Side-chain replacements in a minibinder against a Fluviicola ABC transporter ATPase

The surface we are looking at is a patchwork of loops, helices and strands, where charged side chains lie among aromatic and aliphatic ones. It belongs to an ABC transporter ATPase from Fluviicola, possibly just one domain of it, and a 63-residue minibinder covers it.

Here is the target: MIPFEELPDNARLWSYQSDRKLTATEKSWIEEILPPFLAEWAAHGAKLNAYGAVLGDYHVVLAVNEDQANASGCSIDSSVRFIKQLEKELNVSFFNRLKMLVDNGQDVFFTSYSELDQLPPDTLVYNNMVMSVGEWKNSWKVPVSSLLNNH

And here is the starting binder: FTQAQLDYAFEFFLEIMEKLRPDVPPGQLQEATAEKLRQYIRDDKFTEAQVDEIVADALRRMQ

Co-folded model of the target and the binder:
Amino acid sequence: MIPFEELPDNARLWSYQSDRKLTATEKSWIEEILPPFLAEWAAHGAKLNAYGAVLGDYHVVLAVNEDQANASGCSIDSSVRFIKQLEKELNVSFFNRLKMLVDNGQDVFFTSYSELDQLPPDTLVYNNMVMSVGEWKNSWKVPVSSLLNNH
Amino acid sequence: FTQAQLDYAFEFFLEIMEKLRPDVPPGQLQEATAEKLRQYIRDDKFTEAQVDEIVADALRRMQ
């Protein structure tokens, strides 16, 4: 597994957010199965320089350095298959992008995407639609106003 | 809806489609994705009119 700090900003990244808090046992299990997955993650017969981690109690982050291989279609299929395995084994969803995780500086809690406009505009929310390491560094945890008005 | 909200929903539509692609024939993929998106939206507090707007926008973008 490549260290995160060695990934370029254009590396492809997926942020997967669980729909509930993961237990310590569940996080440990994910951390045990990540290295074998990352070692076998390949596109068109070429192994990828890949990163994976459990971040906090809600997130699994996967990233690949695509400069070394054209991995976009095959990397998507592999990351999706891995996350489907997690969902099946843990009975959670990582794909409900309408269930939003909010960090207001005191608490971390879920809200509905349709209710985001009811939050103070500077309230931080997780944007799990980031697609690169650079976007993740700059835009993963953002004010809710940024997510609602970002065009 | 704002354009940002529609763009967010479209990105989610695309992600659902990739999740379904291995299990759904190519000719049925967009319809299956739209149906799955409707299921996710039912658990959110969108109105039925809002649901229809989001799904219609996503299908238009696929054309």

All the structures and outcomes that follow come from computation rather than measurement, so real binding may differ.

The binder's first helix runs past the target's R97, L98 and M129, while its second helix and the following loop reach N96, Y113 and S114. Each trial makes one replacement in the baseline, meaning the best design so far.

1. We begin with E15K in the first helix, where the glutamate forms a salt bridge with the target's R97. The variant is predicted to bind much more weakly. It has no reliable bound pose, probably because lysine turns an attraction to arginine into a repulsion.

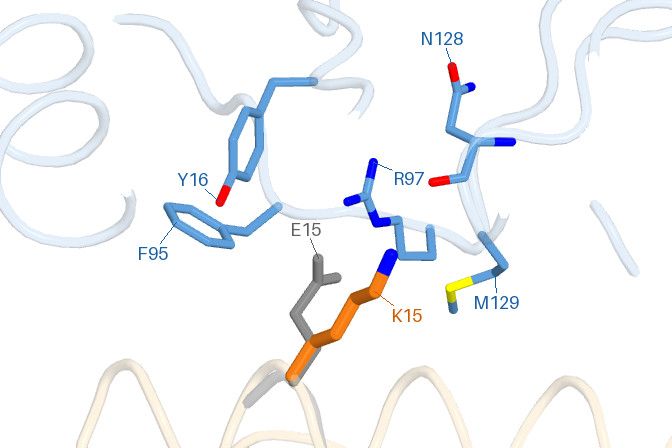
E15K is overlaid on the baseline pose, with the old side chain gray, the new one orange, and target residues including R97 and M129 blue. Here and below, any dashes link polar atoms that lie close in one sampled model; the description keeps to bonds found in a majority of the models.

2. K19I changes a first-helix lysine that lies against the target's V80, K84 and F95 and pairs with its E87. Predicted binding is far weaker, and the binder cannot be placed with any certainty. Isoleucine is short, branched and uncharged, so it may lack both the reach and the polar tip this site uses.

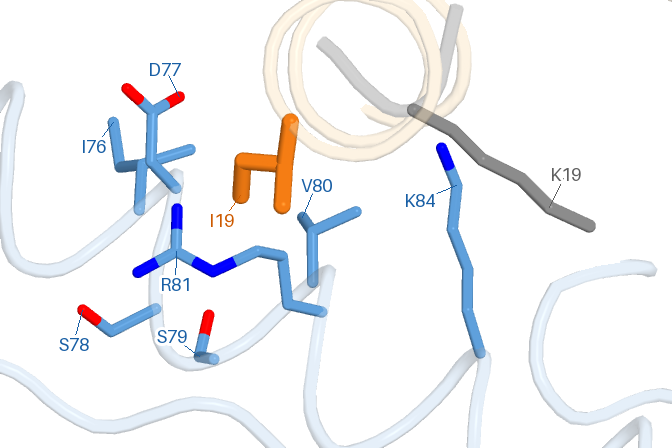
K19I is overlaid on the baseline pose near target I76, V80 and K84.

3. Next is P22Y, in the loop after that helix, where proline has no consistent contact with the target. The variant is predicted to bind about as tightly as before, and we keep proline. Tyrosine only grazes the target's G73, so its extra surface seems to go unused.

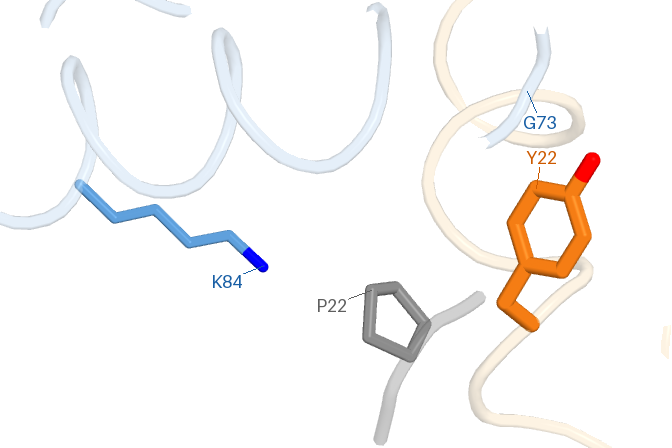
P22Y is shown with target G73 and K84.

4. With E18Q, an amide replaces a first-helix acid that rests on the target's I76. This design is expected to bind much more weakly, and no dependable pose emerges. Since the two side chains are similar in size, charge may matter, although the contact with I76 does not explain why.

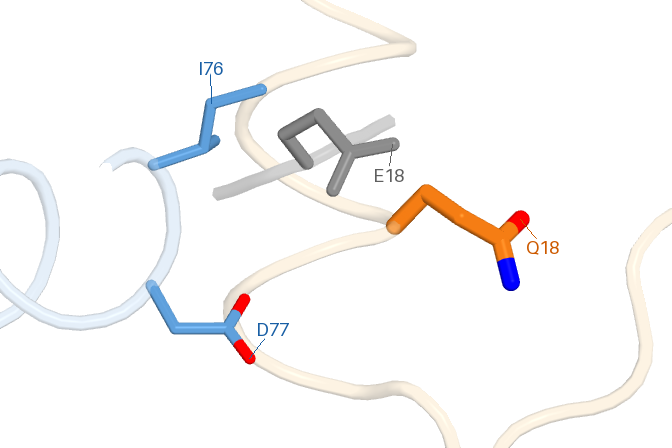
E18Q is overlaid on the baseline pose beside target I76 and D77.

5. Moving to the second helix, Y40D replaces a tyrosine that leans on the target's F95 and N96. The prediction is for far weaker binding, with the binder's position left uncertain. Aspartate probably cannot cover the surface that the aromatic ring does.

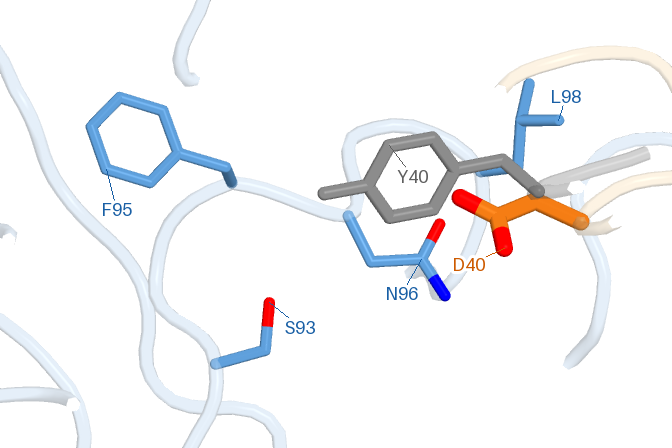
Y40D is overlaid on the baseline pose near target F95, N96 and L98.

6. K19M returns us to the lysine beside the target's V80, K84, F95 and E87. The binder is predicted to hold much more weakly and finds no convincing placement. Methionine is long and flexible like lysine, which suggests that the missing amino group matters more than shape.

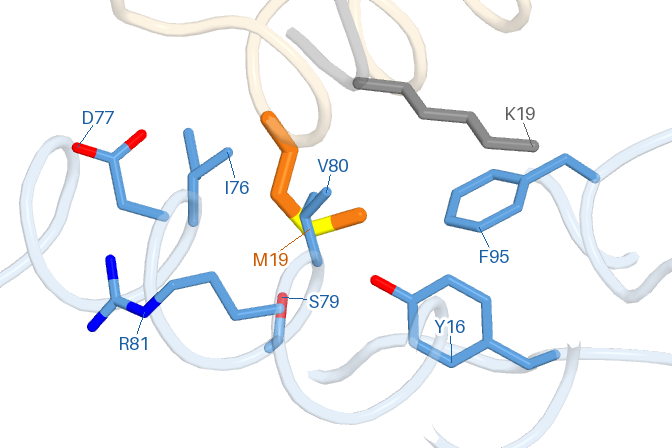
K19M is overlaid on the baseline pose among target Y16, V80 and F95.

7. Y40N puts a neutral amide in place of the ring that touches the target's F95 and N96. Weaker binding is predicted, without a trustworthy pose. The loss is milder than with aspartate, so removing the ring probably carries one cost and adding negative charge another.

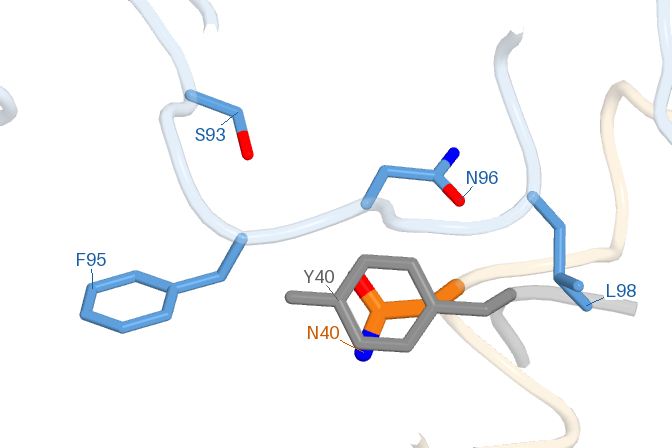
Y40N appears with target F95, N96 and L98.

8. E15D shortens the acid paired with the target's R97 by one carbon. This variant is predicted to bind more tightly, and it becomes the baseline. Aspartate keeps the salt bridge and also meets the target's M129. Nearby, the binder's E18 gains a salt bridge to R12 and a hydrogen bond to W14, and its K19 reaches Y16, though its Y8 and F12 lose some packing. The shorter acid may let the helix settle closer to the target's strands.

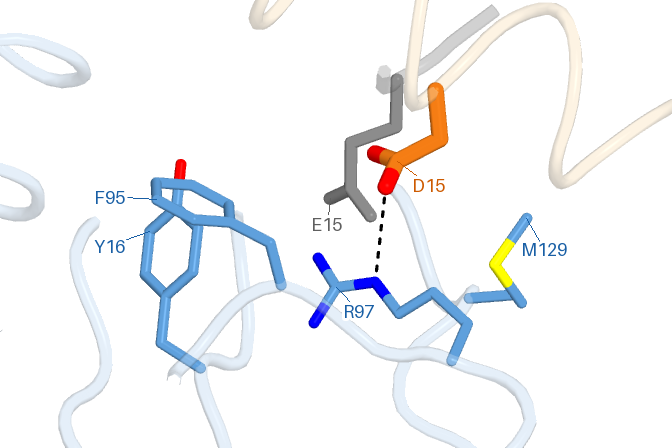
E15D is shown among target Y16, F95, R97 and M129.

9. F12V trims a first-helix ring lying across the target's N96, R97 and L98. We get a design expected to bind more weakly. Valine still touches R97 and L98 but misses N96, and the binder's E18 loses its hydrogen bond to W14. The smaller side chain likely leaves this patch underfilled.

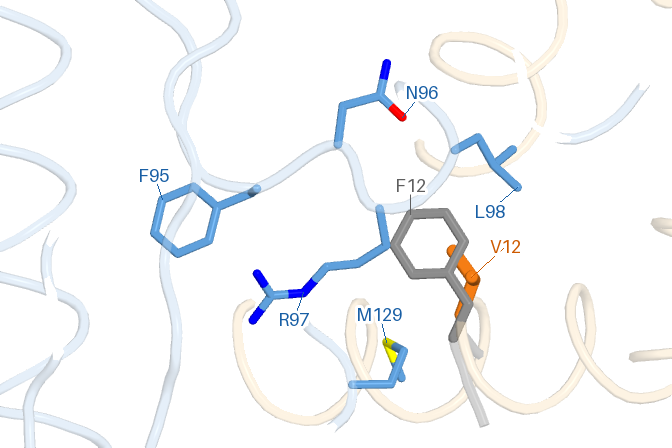
F12V appears beside target N96, R97 and L98.

10. E11R reverses the charge of a first-helix residue that only brushes the target's M129. The result is predicted to bind much more tightly, so we carry R11 forward with D15. Arginine lies along the target's M129 and M131, hydrogen bonds to the M129 backbone and forms a salt bridge with E135. Its long stem and positive tip seem well matched to methionines bordered by an acid. The binder's T2 and Q5 also pick up contacts with the target's L148.

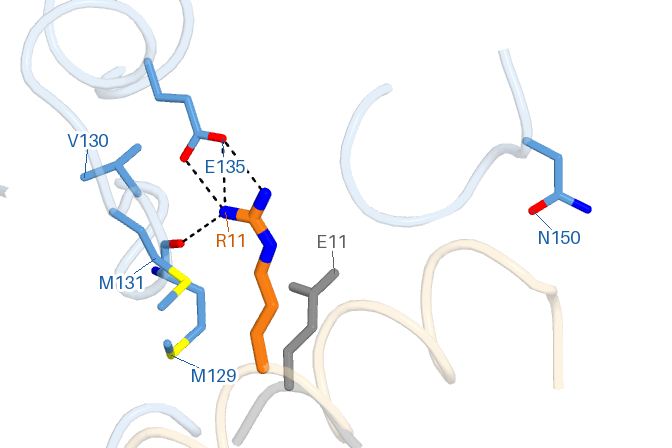
E11R is shown with target M129, M131 and E135.

11. D15W puts tryptophan where aspartate pairs with the target's R97 and touches M129. Computed binding is much weaker, and no clear pose remains. The lost charge and added bulk could both contribute; of the residues tried here, only the acids appear to suit R97.

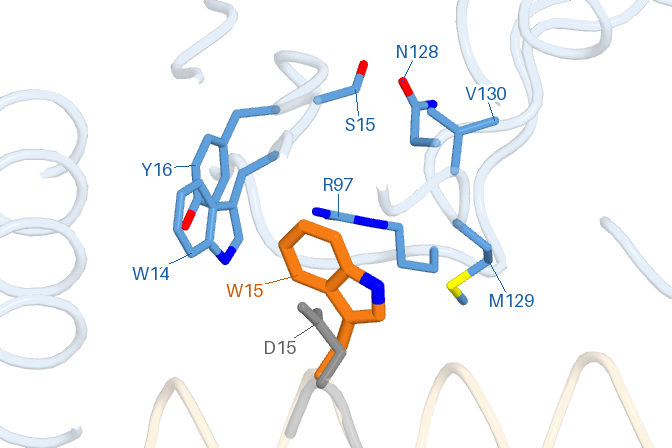
D15W appears among target W14, Y16, R97 and M129.

12. Now we try K19M on the current baseline. Here lysine hydrogen bonds to the target's Y16 and rests against V80 and F95, but also sits near the positive R97. The variant is again predicted to bind far more weakly, with no reliable placement. Any relief from repulsion is apparently outweighed by losing the amino group.

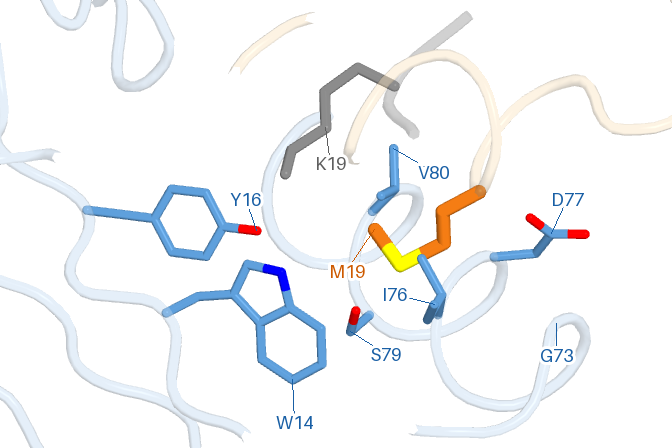
K19M is overlaid on the baseline pose near target Y16, D77 and V80.

13. G27E adds an acid in the second helix, at a glycine with no lasting target contact. Much weaker binding is expected, and the bound arrangement becomes uncertain. The contacts do not explain this, though an effect on the binder's own fold is possible.

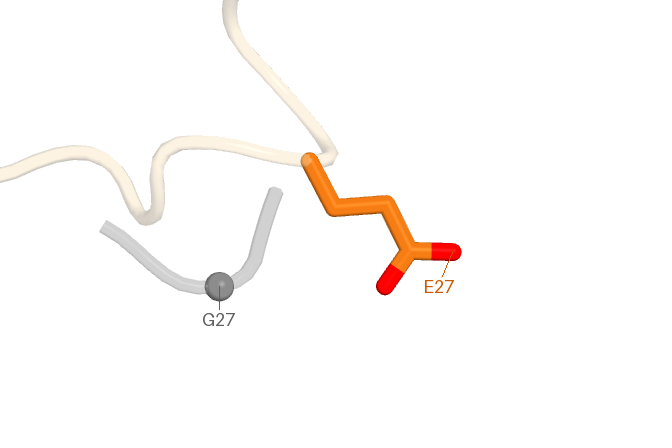
G27E is overlaid on the baseline pose, with no target residue close enough to draw.

14. Y40K exchanges the second-helix tyrosine, now resting on the target's N96, for a flexible positive side chain. It is predicted to bind more weakly. Lysine just skims the target's L98, and some packing shifts along the binder's first helix. With acid, amide and base all falling short, the ring's broad surface looks like the useful feature.

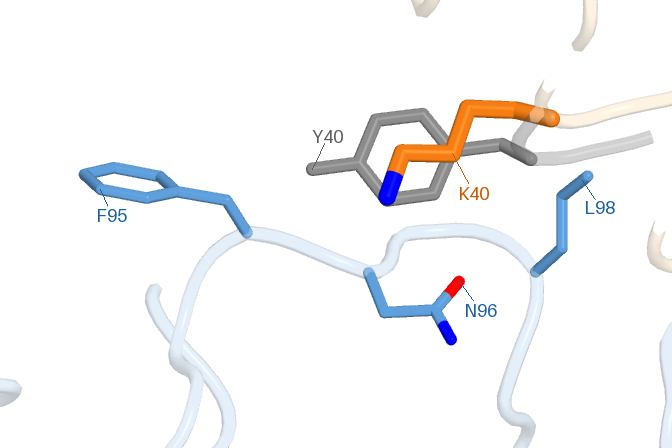
Y40K is shown beside target F95, N96 and L98.

15. R11Q replaces the arginine that engages the target's M129, M131 and E135. Predicted binding weakens sharply. Glutamine makes only glancing contact with M129 and H151, and the binder's T2 and Q5 let go of L148. A shorter, neutral side chain apparently cannot stand in for arginine's reach and charge.

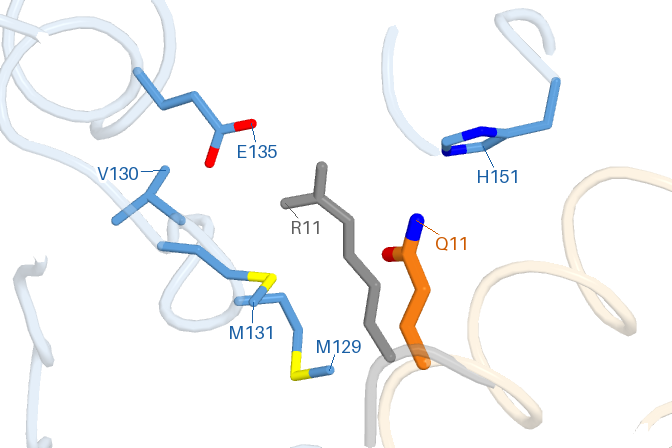
R11Q appears with target M129, M131, E135 and H151.

16. K45G removes a side chain in the loop after the second helix, where lysine forms a salt bridge with the target's E115. The design is predicted to bind more tightly, and G45 joins the baseline. Glycine scarcely meets the target's S114, but the binder's neighboring D44 regains a hydrogen bond to S114 that disappeared with E11R. A more flexible loop may position that aspartate better.

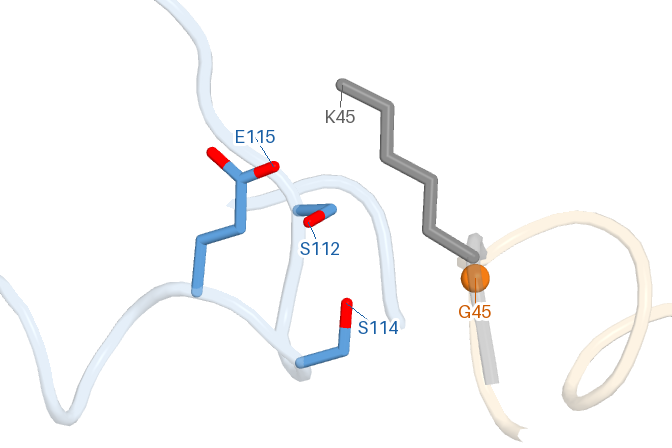
K45G is shown near target S112, S114 and E115.

17. R11W places a large aromatic group where arginine contacts the target's M129, M131 and E135. This variant is expected to bind much more weakly. Tryptophan lies against the target's R97, N128 and M129, but the salt bridge and backbone hydrogen bond are gone. Packing alone seems unable to make up for them.

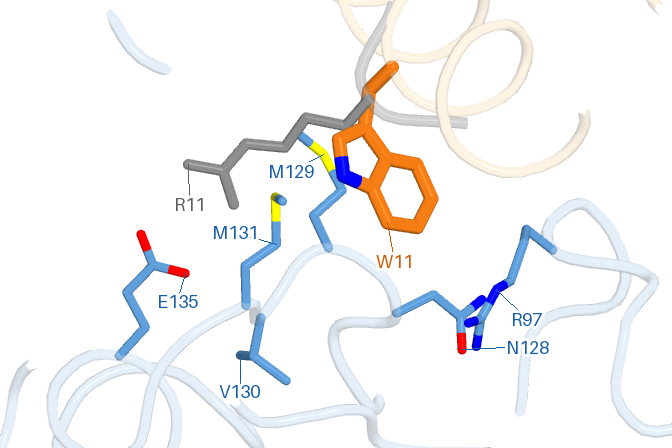
R11W appears among target R97, N128, M129 and E135.

The best design in this series comes from trial 16. It combines E11R, E15D and K45G, has a well-defined modelled interface, and is predicted to bind much more tightly than the start.

Here is its sequence: FTQAQLDYAFRFFLDIMEKLRPDVPPGQLQEATAEKLRQYIRDDGFTEAQVDEIVADALRRMQ

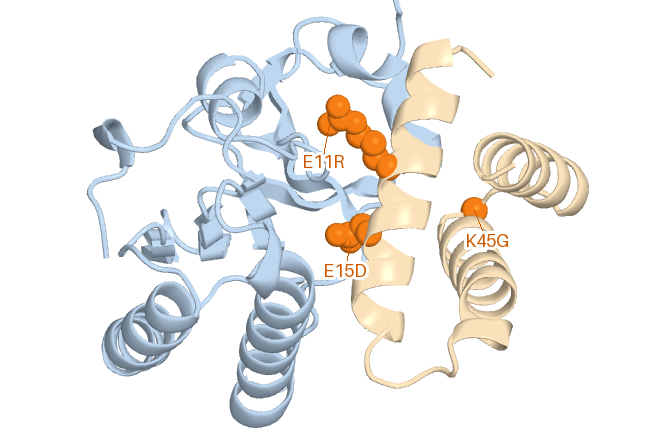
The whole final complex shows the target in pale blue and the binder in pale orange, with orange spheres marking side chains that differ from the start.

So what does this target want from a binder? Along the first helix, the predictions favor precisely placed charges: arginine at 11 for the target's M129, M131 and E135, a short acid at 15 for R97, glutamate at 18 for R12 and W14, and lysine at 19 beside Y16, V80 and F95. They also favor aromatic rings at binder positions 12 and 40, against the target loop around N96, and glycine over lysine at 45, next to the hydrogen-bonding D44. The binder's Y8 and D44 are well embedded in the modelled interface, though neither is varied here.

The predictions argue against neutralizing those first-helix charges, shrinking the rings, putting tryptophan at 11 or 15, or introducing glutamate at 27.